# Mutational analysis of a nanobody against a DUF1844 domain-containing protein

The target is a DUF1844 domain-containing protein from a Marinimicrobia bacterium, and the sequence used may be one domain of it. The binder is a nanobody of 126 residues. All structures and effects described here come from computational prediction, not measurement, and may not reflect real binding.

Target sequence: MTLQSGLTEDQLFDQLISSIVHTAWLALGRMKHPHTGKVETNLKQAAITIDMLDMLYKRLDRSLKPEEDAYLSSLLGELKDTYEEEIRRQSSGNSSDAPEANA

Starting nanobody sequence: EVQLVESGGGLVQPGGSLRLSCAASGRTSSLNIMAWFRQAPGQEREFVAGIELEFGITLYADSVRGRFTNSRDNSKNTLYLQMNSLRAEDTAVYYCAALTQDSLFRWFSEEDKDYWGQGTLVTVSS

The two are predicted to dock like this:
Amino acid sequence: MTLQSGLTEDQLFDQLISSIVHTAWLALGRMKHPHTGKVETNLKQAAITIDMLDMLYKRLDRSLKPEEDAYLSSLLGELKDTYEEEIRRQSSGNSSDAPEANA
Amino acid sequence: EVQLVESGGGLVQPGGSLRLSCAASGRTSSLNIMAWFRQAPGQEREFVAGIELEFGITLYADSVRGRFTNSRDNSKNTLYLQMNSLRAEDTAVYYCAALTQDSLFRWFSEEDKDYWGQGTLVTVSS
């Protein structure tokens, strides 16, 4: 079914979305960069990445399994809320504050 | 081997709040995701909220978004679910679950969880 890897379409989809999800959270300053250990915010990249996920969700319409639909819907809501929170933080002049614990 | 023990269930009036706890013990370093599911009488078990344990990223079912908050202590051995603005439809047995795999879409599926707790009853009634 694949040309090079032996991965199923489901596994390939999981890997694609996983990569984009990590990019979004890194850009929102909610994850540490792997090699530096630093938390950095890039709201331009965050907006593009979230828009990319939103576009994929809409284009995949009836092709999503129920679990995939539930996951992407929940994720997009959380990412958009977090983006808006970070926009407010930067508008107040505190844009460089590292995110605290998620607890 | 991992054991999950839920607590904090009880009877509450609509609009009220409860905080559930799930204590994990054993080889907890192998866990990637912890989640809450619930099962109302006559219904299938459904996803409520989950947390990815390395980074603390949380996701919620649409029906609880904005009302429930997942969190975890500094030891990362206890998962909490803060439930606010409770409604009659939130009445269910709440289960803690854990997953060792890192598959994103398996957060919402009950079939692939590696560990389950015994459940704690939440009743929302006036």

Numbering is sequential along each chain, not an antibody scheme.

## The target site and the starting interface

The site is mostly helical. One helical stretch contributes target residues Gln11, Phe13, Asp14, Ile17, Ser18, Val21 and Trp25; a second runs from Glu67 to Asp81 and includes Ala70, Tyr71, Leu72, Ser74, Leu75 and Glu78. A loop with Arg30, Met31 and Lys32 lies at one side. The surface is therefore greasy and aromatic in the middle, with acidic residues around it.

In the starting model, the CDR3 of the nanobody supplies most of the contact. Binder Phe105 reaches target Phe13, Asp14, Ile17, Glu68 and Tyr71; Leu104 sits against Ile17, Ser18 and Tyr71; Trp107 and Phe108 also cover Tyr71. Binder Ser103 hydrogen-bonds to Asp14. From CDR2, Phe55 meets Met31, Ile57 meets Trp25 and Met31, and Leu59 meets Tyr71, Ser74 and Leu75. Framework residue Tyr60 makes a backbone hydrogen bond to Ser74, and Arg65 forms a salt bridge with Glu78.

Each mutant below is built on the running best, which is at first the starting design.

## S103R and L104I

The mutant carrying S103R and L104I is computed to be strongly favorable and becomes the running best. At 103, a hydrogen bond to target Asp14 gives way to a salt bridge with the same residue. At 104, isoleucine keeps the leucine's contacts with Ile17, Ser18 and Tyr71 and adds a backbone hydrogen bond to Asp14. Nearby, binder Leu59 gains Glu78, Phe105 gains Leu72 and Phe108 gains Ser74. A positive side chain facing an acidic one plausibly helps, but the two mutations are not separated.

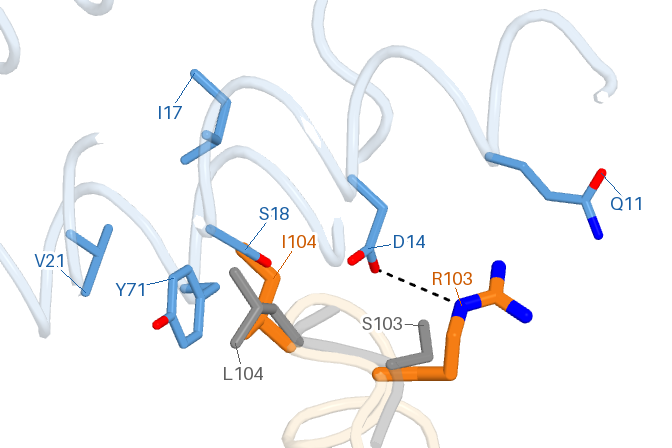
Close-up of S103R and L104I, with the old side chains in gray, the new ones in orange and target residues Gln11, Asp14, Ile17, Ser18, Val21 and Tyr71 in blue. In every panel, a dashed line is a polar contact in that particular model; the text follows the consensus of the predictions, so the two can differ.

## F55L and R103Y

Combining F55L with R103Y is expected to reduce affinity greatly, so the running best is unchanged. Before the change, binder Phe55 covers target Met31 and Arg103 pairs with Asp14. Afterward, the model does not place either new residue reliably, so no replacement contacts can be read. Loss of the aromatic ring at 55 and of the positive charge at 103 are both possible causes, and this mutant cannot tell them apart.

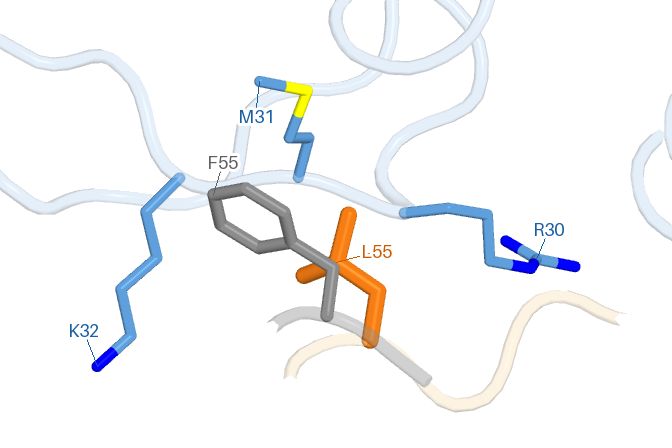
Close-up of F55L near target residues Arg30, Met31 and Lys32.

## R103K and F105L

With R103K and F105L together, the effect is computed to be strongly unfavorable, and the mutant is set aside. Lysine keeps the positive charge at 103, yet the salt bridge with target Asp14 shrinks to a marginal contact. Leucine at 105 still touches the same six target residues as phenylalanine did: Phe13, Asp14, Ile17, Glu68, Tyr71 and Leu72. Binder Ile104 loses its backbone hydrogen bond to Asp14 but gains Val21, while Arg106 pairs with Glu67 and comes close to the like-charged target Lys65. The weakened hold on Asp14 may contribute, as may the loss of an aromatic ring at 105.

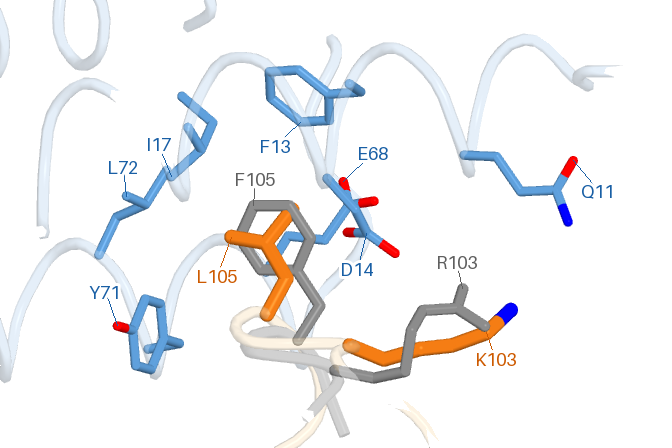
Close-up of R103K and F105L with target residues Gln11, Phe13, Asp14, Ile17, Glu68, Tyr71 and Leu72.

## R103Y and R106K

The pair R103Y and R106K is expected to enhance affinity, and this mutant becomes the running best. Tyrosine at 103 gives up the salt bridge with target Asp14, but it rests against both Gln11 and Asp14 and hydrogen-bonds to Gln11. Position 106 has no steady target contact with either arginine or lysine. Tyrosine combines an aromatic surface with a polar hydroxyl, which plausibly suits this polar edge of the site, although R106K could also contribute.

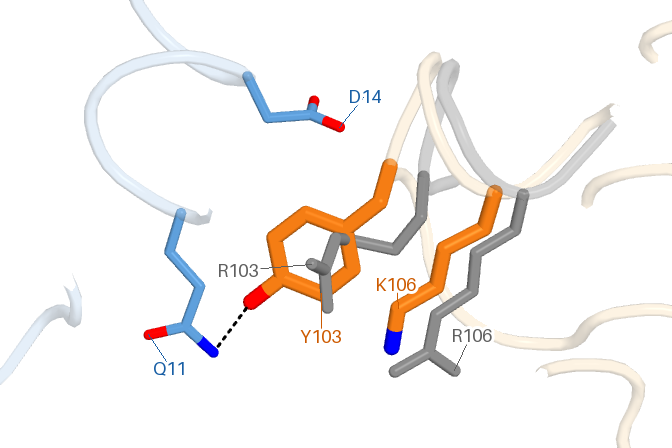
Close-up of R103Y and R106K with target residues Gln11 and Asp14.

## D102P and F108L

D102P plus F108L is computed to be strongly unfavorable, leaving the running best in place. Position 102 grazes target Asp14 both before and after. At 108, phenylalanine lies against Glu67, Ala70, Tyr71 and Ser74, whereas leucine keeps only Ala70 and Tyr71. Elsewhere, binder Leu59 exchanges Glu78 for Ser74, Phe55 gains His22, and Arg65 loses a salt bridge with Asp81. The smaller, non-aromatic side chain at 108 may cover the site less well, though D102P is present too.

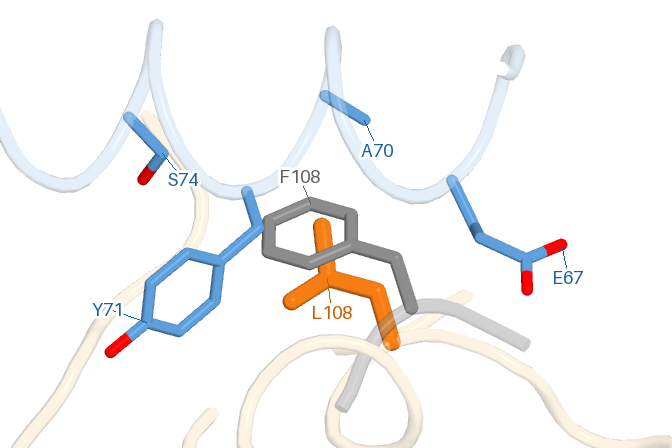
Close-up of F108L with target residues Glu67, Ala70, Tyr71 and Ser74.

## I57M and S109R

For I57M with S109R, a large reduction in affinity is expected, and the mutant is not carried forward. The contacts do not explain this. Binder Ile57 touches only target Trp25, while methionine reaches His22, Trp25 and Met31. Serine at 109 makes marginal contact with Glu67, whereas arginine lies against it and forms a salt bridge. Both positions thus gain contacts in the model, a reminder that a longer contact list does not guarantee a better prediction.

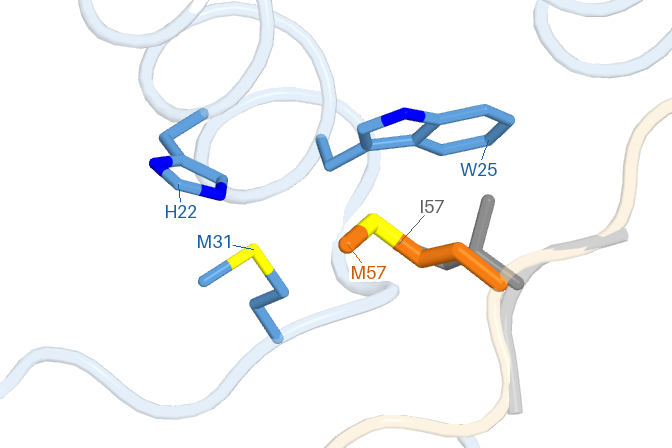
Close-up of I57M with target residues His22, Trp25 and Met31.

## L59Y and Y103H

Affinity is expected to fall sharply with L59Y and Y103H, and the running best stands. In that design, binder Leu59 lies against target Tyr71, Leu75 and Glu78, and Tyr103 engages Gln11 and Asp14. Neither replacement is positioned with confidence. Tyrosine at 59 is bulkier and more polar than leucine and may fit this greasy patch poorly, but Y103H could equally be at fault.

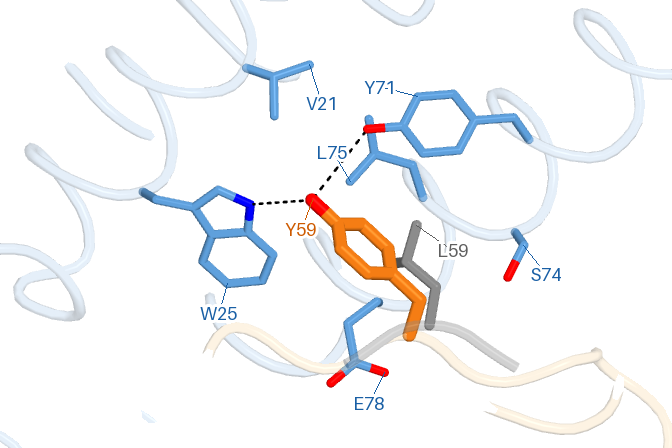
Close-up of L59Y with target residues Val21, Trp25, Tyr71, Ser74, Leu75 and Glu78.

## L59Y and F105L

L59Y paired with F105L is likewise computed to be strongly unfavorable, and it is discarded. The mutant puts two sizeable contacts at risk: binder Leu59 with target Tyr71, Leu75 and Glu78, and Phe105 with Phe13, Asp14, Ile17, Glu68, Tyr71 and Leu72. Phe105 also makes a backbone hydrogen bond to Asp14. The model gives no dependable placement for the new side chains, so the damage cannot be assigned to one of them; the change from aromatic to aliphatic at 105 is a plausible part of it.

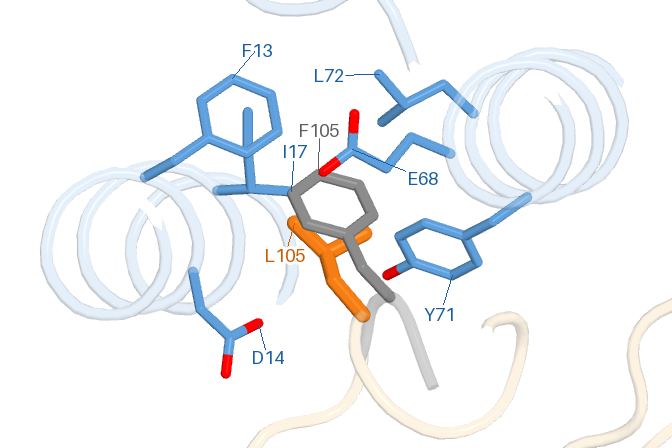
Close-up of F105L with target residues Phe13, Asp14, Ile17, Glu68, Tyr71 and Leu72.

## F55L and I57W

Here F55L and I57W together are expected to reduce affinity by a large margin, so nothing is carried forward. Leucine at 55 retains the contact with target Met31. Tryptophan at 57 extends from Trp25 alone to Val21, Trp25 and Met31, while binder Phe108 loses Ser74. That small loss hardly accounts for the size of the effect. Tryptophan's bulk may be awkward at 57, but the contacts do not show it.

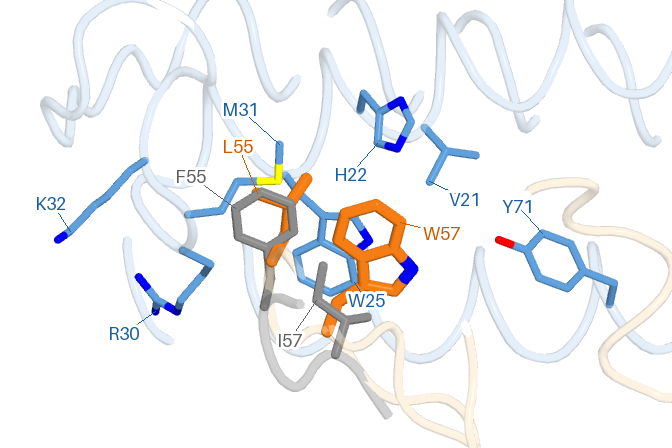
Close-up of F55L and I57W with target residues Val21, His22, Trp25, Arg30, Met31, Lys32 and Tyr71.

## D102Y and F105V

The D102Y and F105V mutant is computed to be strongly unfavorable and leaves the running best as it was. Asp102 has only a marginal contact with target Asp14, whereas Phe105 is among the most extensively buried contacts of the binder. Neither new residue has a trustworthy position in the model. Valine is much smaller than phenylalanine and has no ring, so it probably fills the space among Phe13, Ile17, Tyr71 and Leu72 less well; a share for D102Y remains possible.

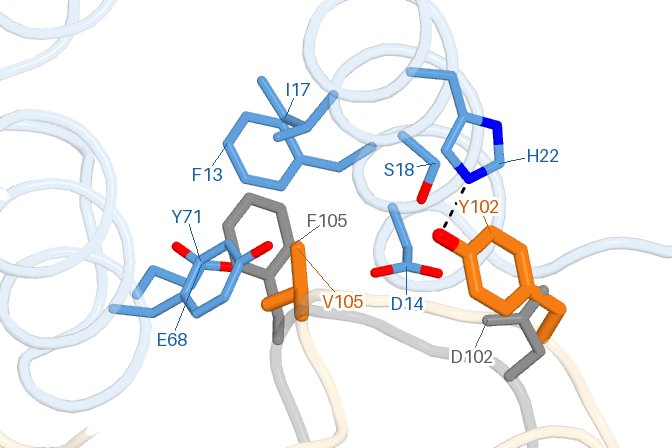
Close-up of D102Y and F105V with target residues Phe13, Asp14, Ile17, Ser18, His22, Glu68 and Tyr71.

## I104V and F105Y

Changing neighbors through I104V and F105Y is expected to reduce affinity greatly, and the mutant is dropped. In the running best, binder Ile104 rests against target Ile17, Ser18 and Tyr71, and both residues make backbone hydrogen bonds to Asp14. The model offers no settled placement for valine or tyrosine. Tyrosine keeps the ring but adds a polar hydroxyl, which may be unwelcome in a largely greasy contact, while valine is slightly smaller than isoleucine.

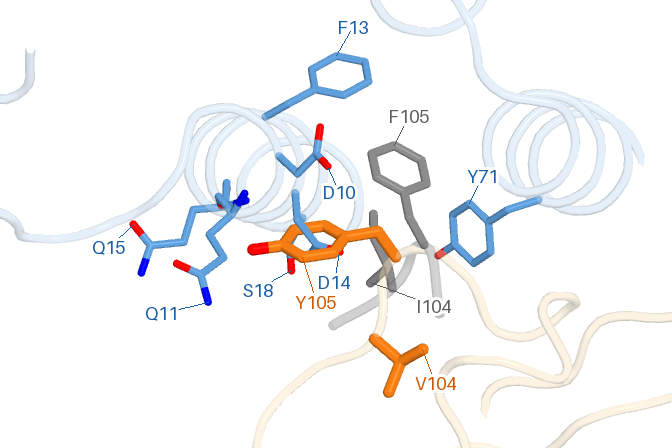
Close-up of I104V and F105Y, with the variant laid onto the earlier design's pose, and target residues Asp10, Gln11, Phe13, Asp14, Gln15, Ser18 and Tyr71.

## N32Y and D102P

N32Y with D102P is computed to be favorable, and this mutant is the new running best. The contacts offer little explanation. Position 32, in CDR1, has no steady target contact before or after, and position 102 keeps only its slight touch on target Asp14. Any benefit may therefore arise within the nanobody itself, which the contacts cannot confirm. Because D102P is tolerated here, F108L becomes the likelier source of the loss when those two were combined.

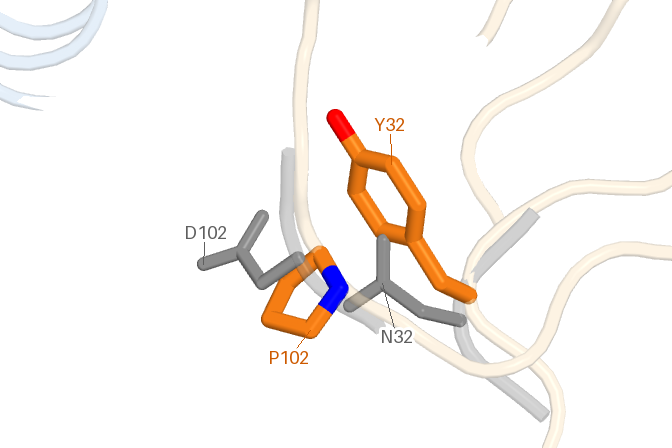
Close-up of N32Y and D102P, with no target residue close enough to be drawn.

## I104V and F105P

I104V combined with F105P is expected to reduce affinity strongly, and the running best remains. The same backbone hydrogen bonds to target Asp14 and the same greasy contacts are at stake as in the earlier I104V mutant, and again the new residues lack a reliable position. Proline has no aromatic ring and is conformationally rigid, so it is a doubtful substitute for Phe105. I104V has now appeared only alongside changes at 105, and its own effect stays unknown.

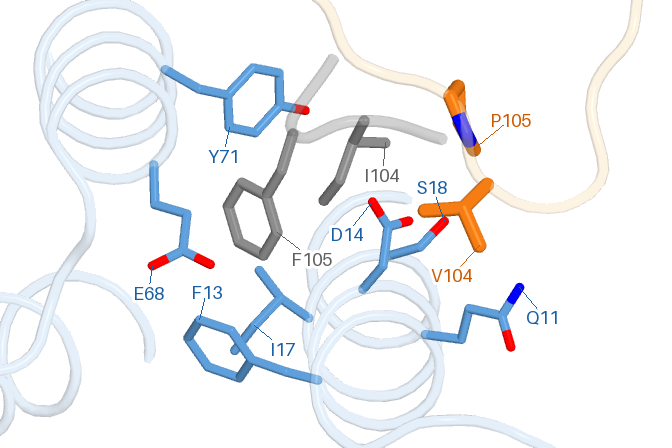
Close-up of I104V and F105P, with the variant laid onto the earlier design's pose, and target residues Gln11, Phe13, Asp14, Ile17, Ser18, Glu68 and Tyr71.

## I57R and I104F

The effect of I57R and I104F is computed to be strongly unfavorable, and neither mutation is kept. Binder Ile57 sits against target Trp25, and Ile104 against Ile17, Ser18 and Tyr71. No dependable pose emerges for arginine or phenylalanine at these positions. A charged side chain at 57 may suit a greasy contact poorly, and phenylalanine may be too large at 104; the two remain unresolved.

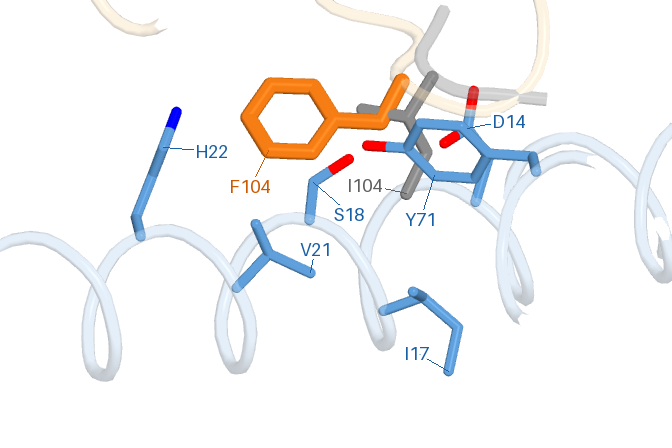
Close-up of I104F with target residues Asp14, Ile17, Ser18, Val21, His22 and Tyr71.

## F108D and S109L

F108D and S109L together are expected to reduce affinity by a wide margin, so the running best persists. Binder Phe108 covers target Glu67, Ala70, Tyr71 and Ser74, while Ser109 has only a slight contact with Glu67. The model does not settle on a position for either replacement. Aspartate swaps an aromatic surface for a negative charge in the neighborhood of acidic Glu67, a plausible cause, though S109L is not excluded.

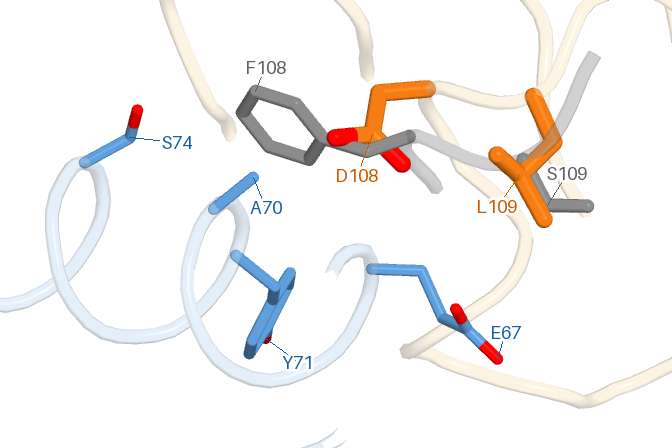
Close-up of F108D and S109L with target residues Glu67, Ala70, Tyr71 and Ser74.

## L59F and F108A

L59F plus F108A is computed to be strongly unfavorable, and the mutant is rejected. The predicted pose shifts. Phenylalanine at 59 keeps target Tyr71 but loses Leu75 and Glu78, and alanine at 108 has no steady contact at all. Binder Tyr60 loses its backbone hydrogen bond to Ser74, and Arg65 loses Gly77 and its salt bridge with Glu78. New contacts from Phe55 to Trp25 and from Trp107 to Ala70 do not appear to compensate. Alanine is probably too small to replace Phe108, but L59F may also disturb the fit.

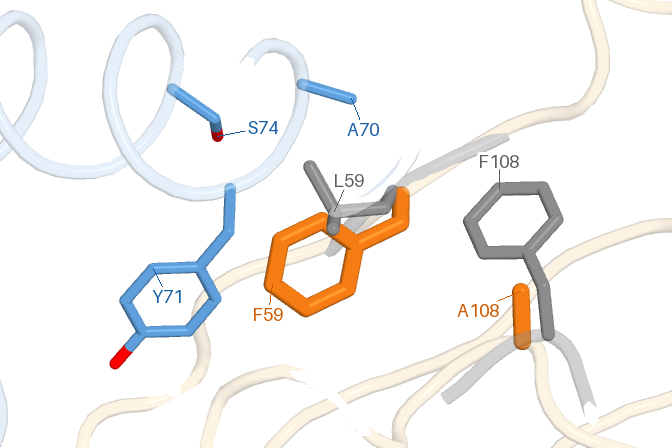
Close-up of L59F and F108A, with the old binder laid onto the new pose, and target residues Ala70, Tyr71 and Ser74.

## The best design

The best design overall is the mutant that introduced N32Y and D102P. Relative to the start it carries N32Y, D102P, S103Y, L104I and R106K, and it is computed to be far more favorable. Besides the contacts already described, its framework Asp62 hydrogen-bonds to target Ser73, and Arg65 forms salt bridges with Glu78 and Asp81.

Final nanobody sequence: EVQLVESGGGLVQPGGSLRLSCAASGRTSSLYIMAWFRQAPGQEREFVAGIELEFGITLYADSVRGRFTNSRDNSKNTLYLQMNSLRAEDTAVYYCAALTQPYIFKWFSEEDKDYWGQGTLVTVSS

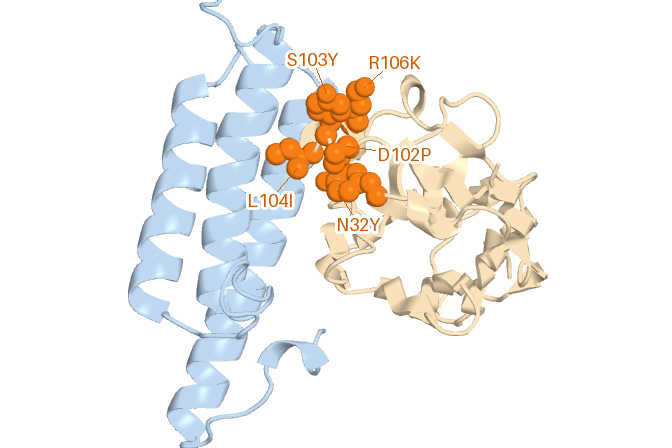
The whole final complex, with the target in pale blue, the binder in pale orange and the side chains that differ from the start as orange spheres.

## What this target wants from a binder

The predictions favor a CDR3 that lays greasy and aromatic side chains across target Ile17, Tyr71 and their neighbors. Position 105 appears to need phenylalanine: leucine, valine, tyrosine and proline all accompany large predicted losses, although always with a second mutation. Position 108 also favors phenylalanine over leucine, alanine or aspartate, with the case against leucine strengthened by the later tolerance of D102P. Isoleucine serves well at 104, while valine and phenylalanine there appear only in unfavorable pairs.

Position 103 should engage the polar edge at Gln11 and Asp14. Arginine and then tyrosine each arrive in favorable mutants, whereas lysine and histidine do not; tyrosine also appears in one unfavorable pair, with F55L, so its company matters.

In CDR2, the predictions favor keeping Phe55, Ile57 and Leu59. Every tested replacement there coincides with a large loss, but none is tested alone. In the framework, Arg65 is worth preserving for its pairing with acidic Glu78 and Asp81.

What to avoid is shrinking or charging the greasy core, adding bulk in CDR2 on the strength of extra contacts alone, and treating a new salt bridge, such as that of S109R, as sufficient evidence of improvement.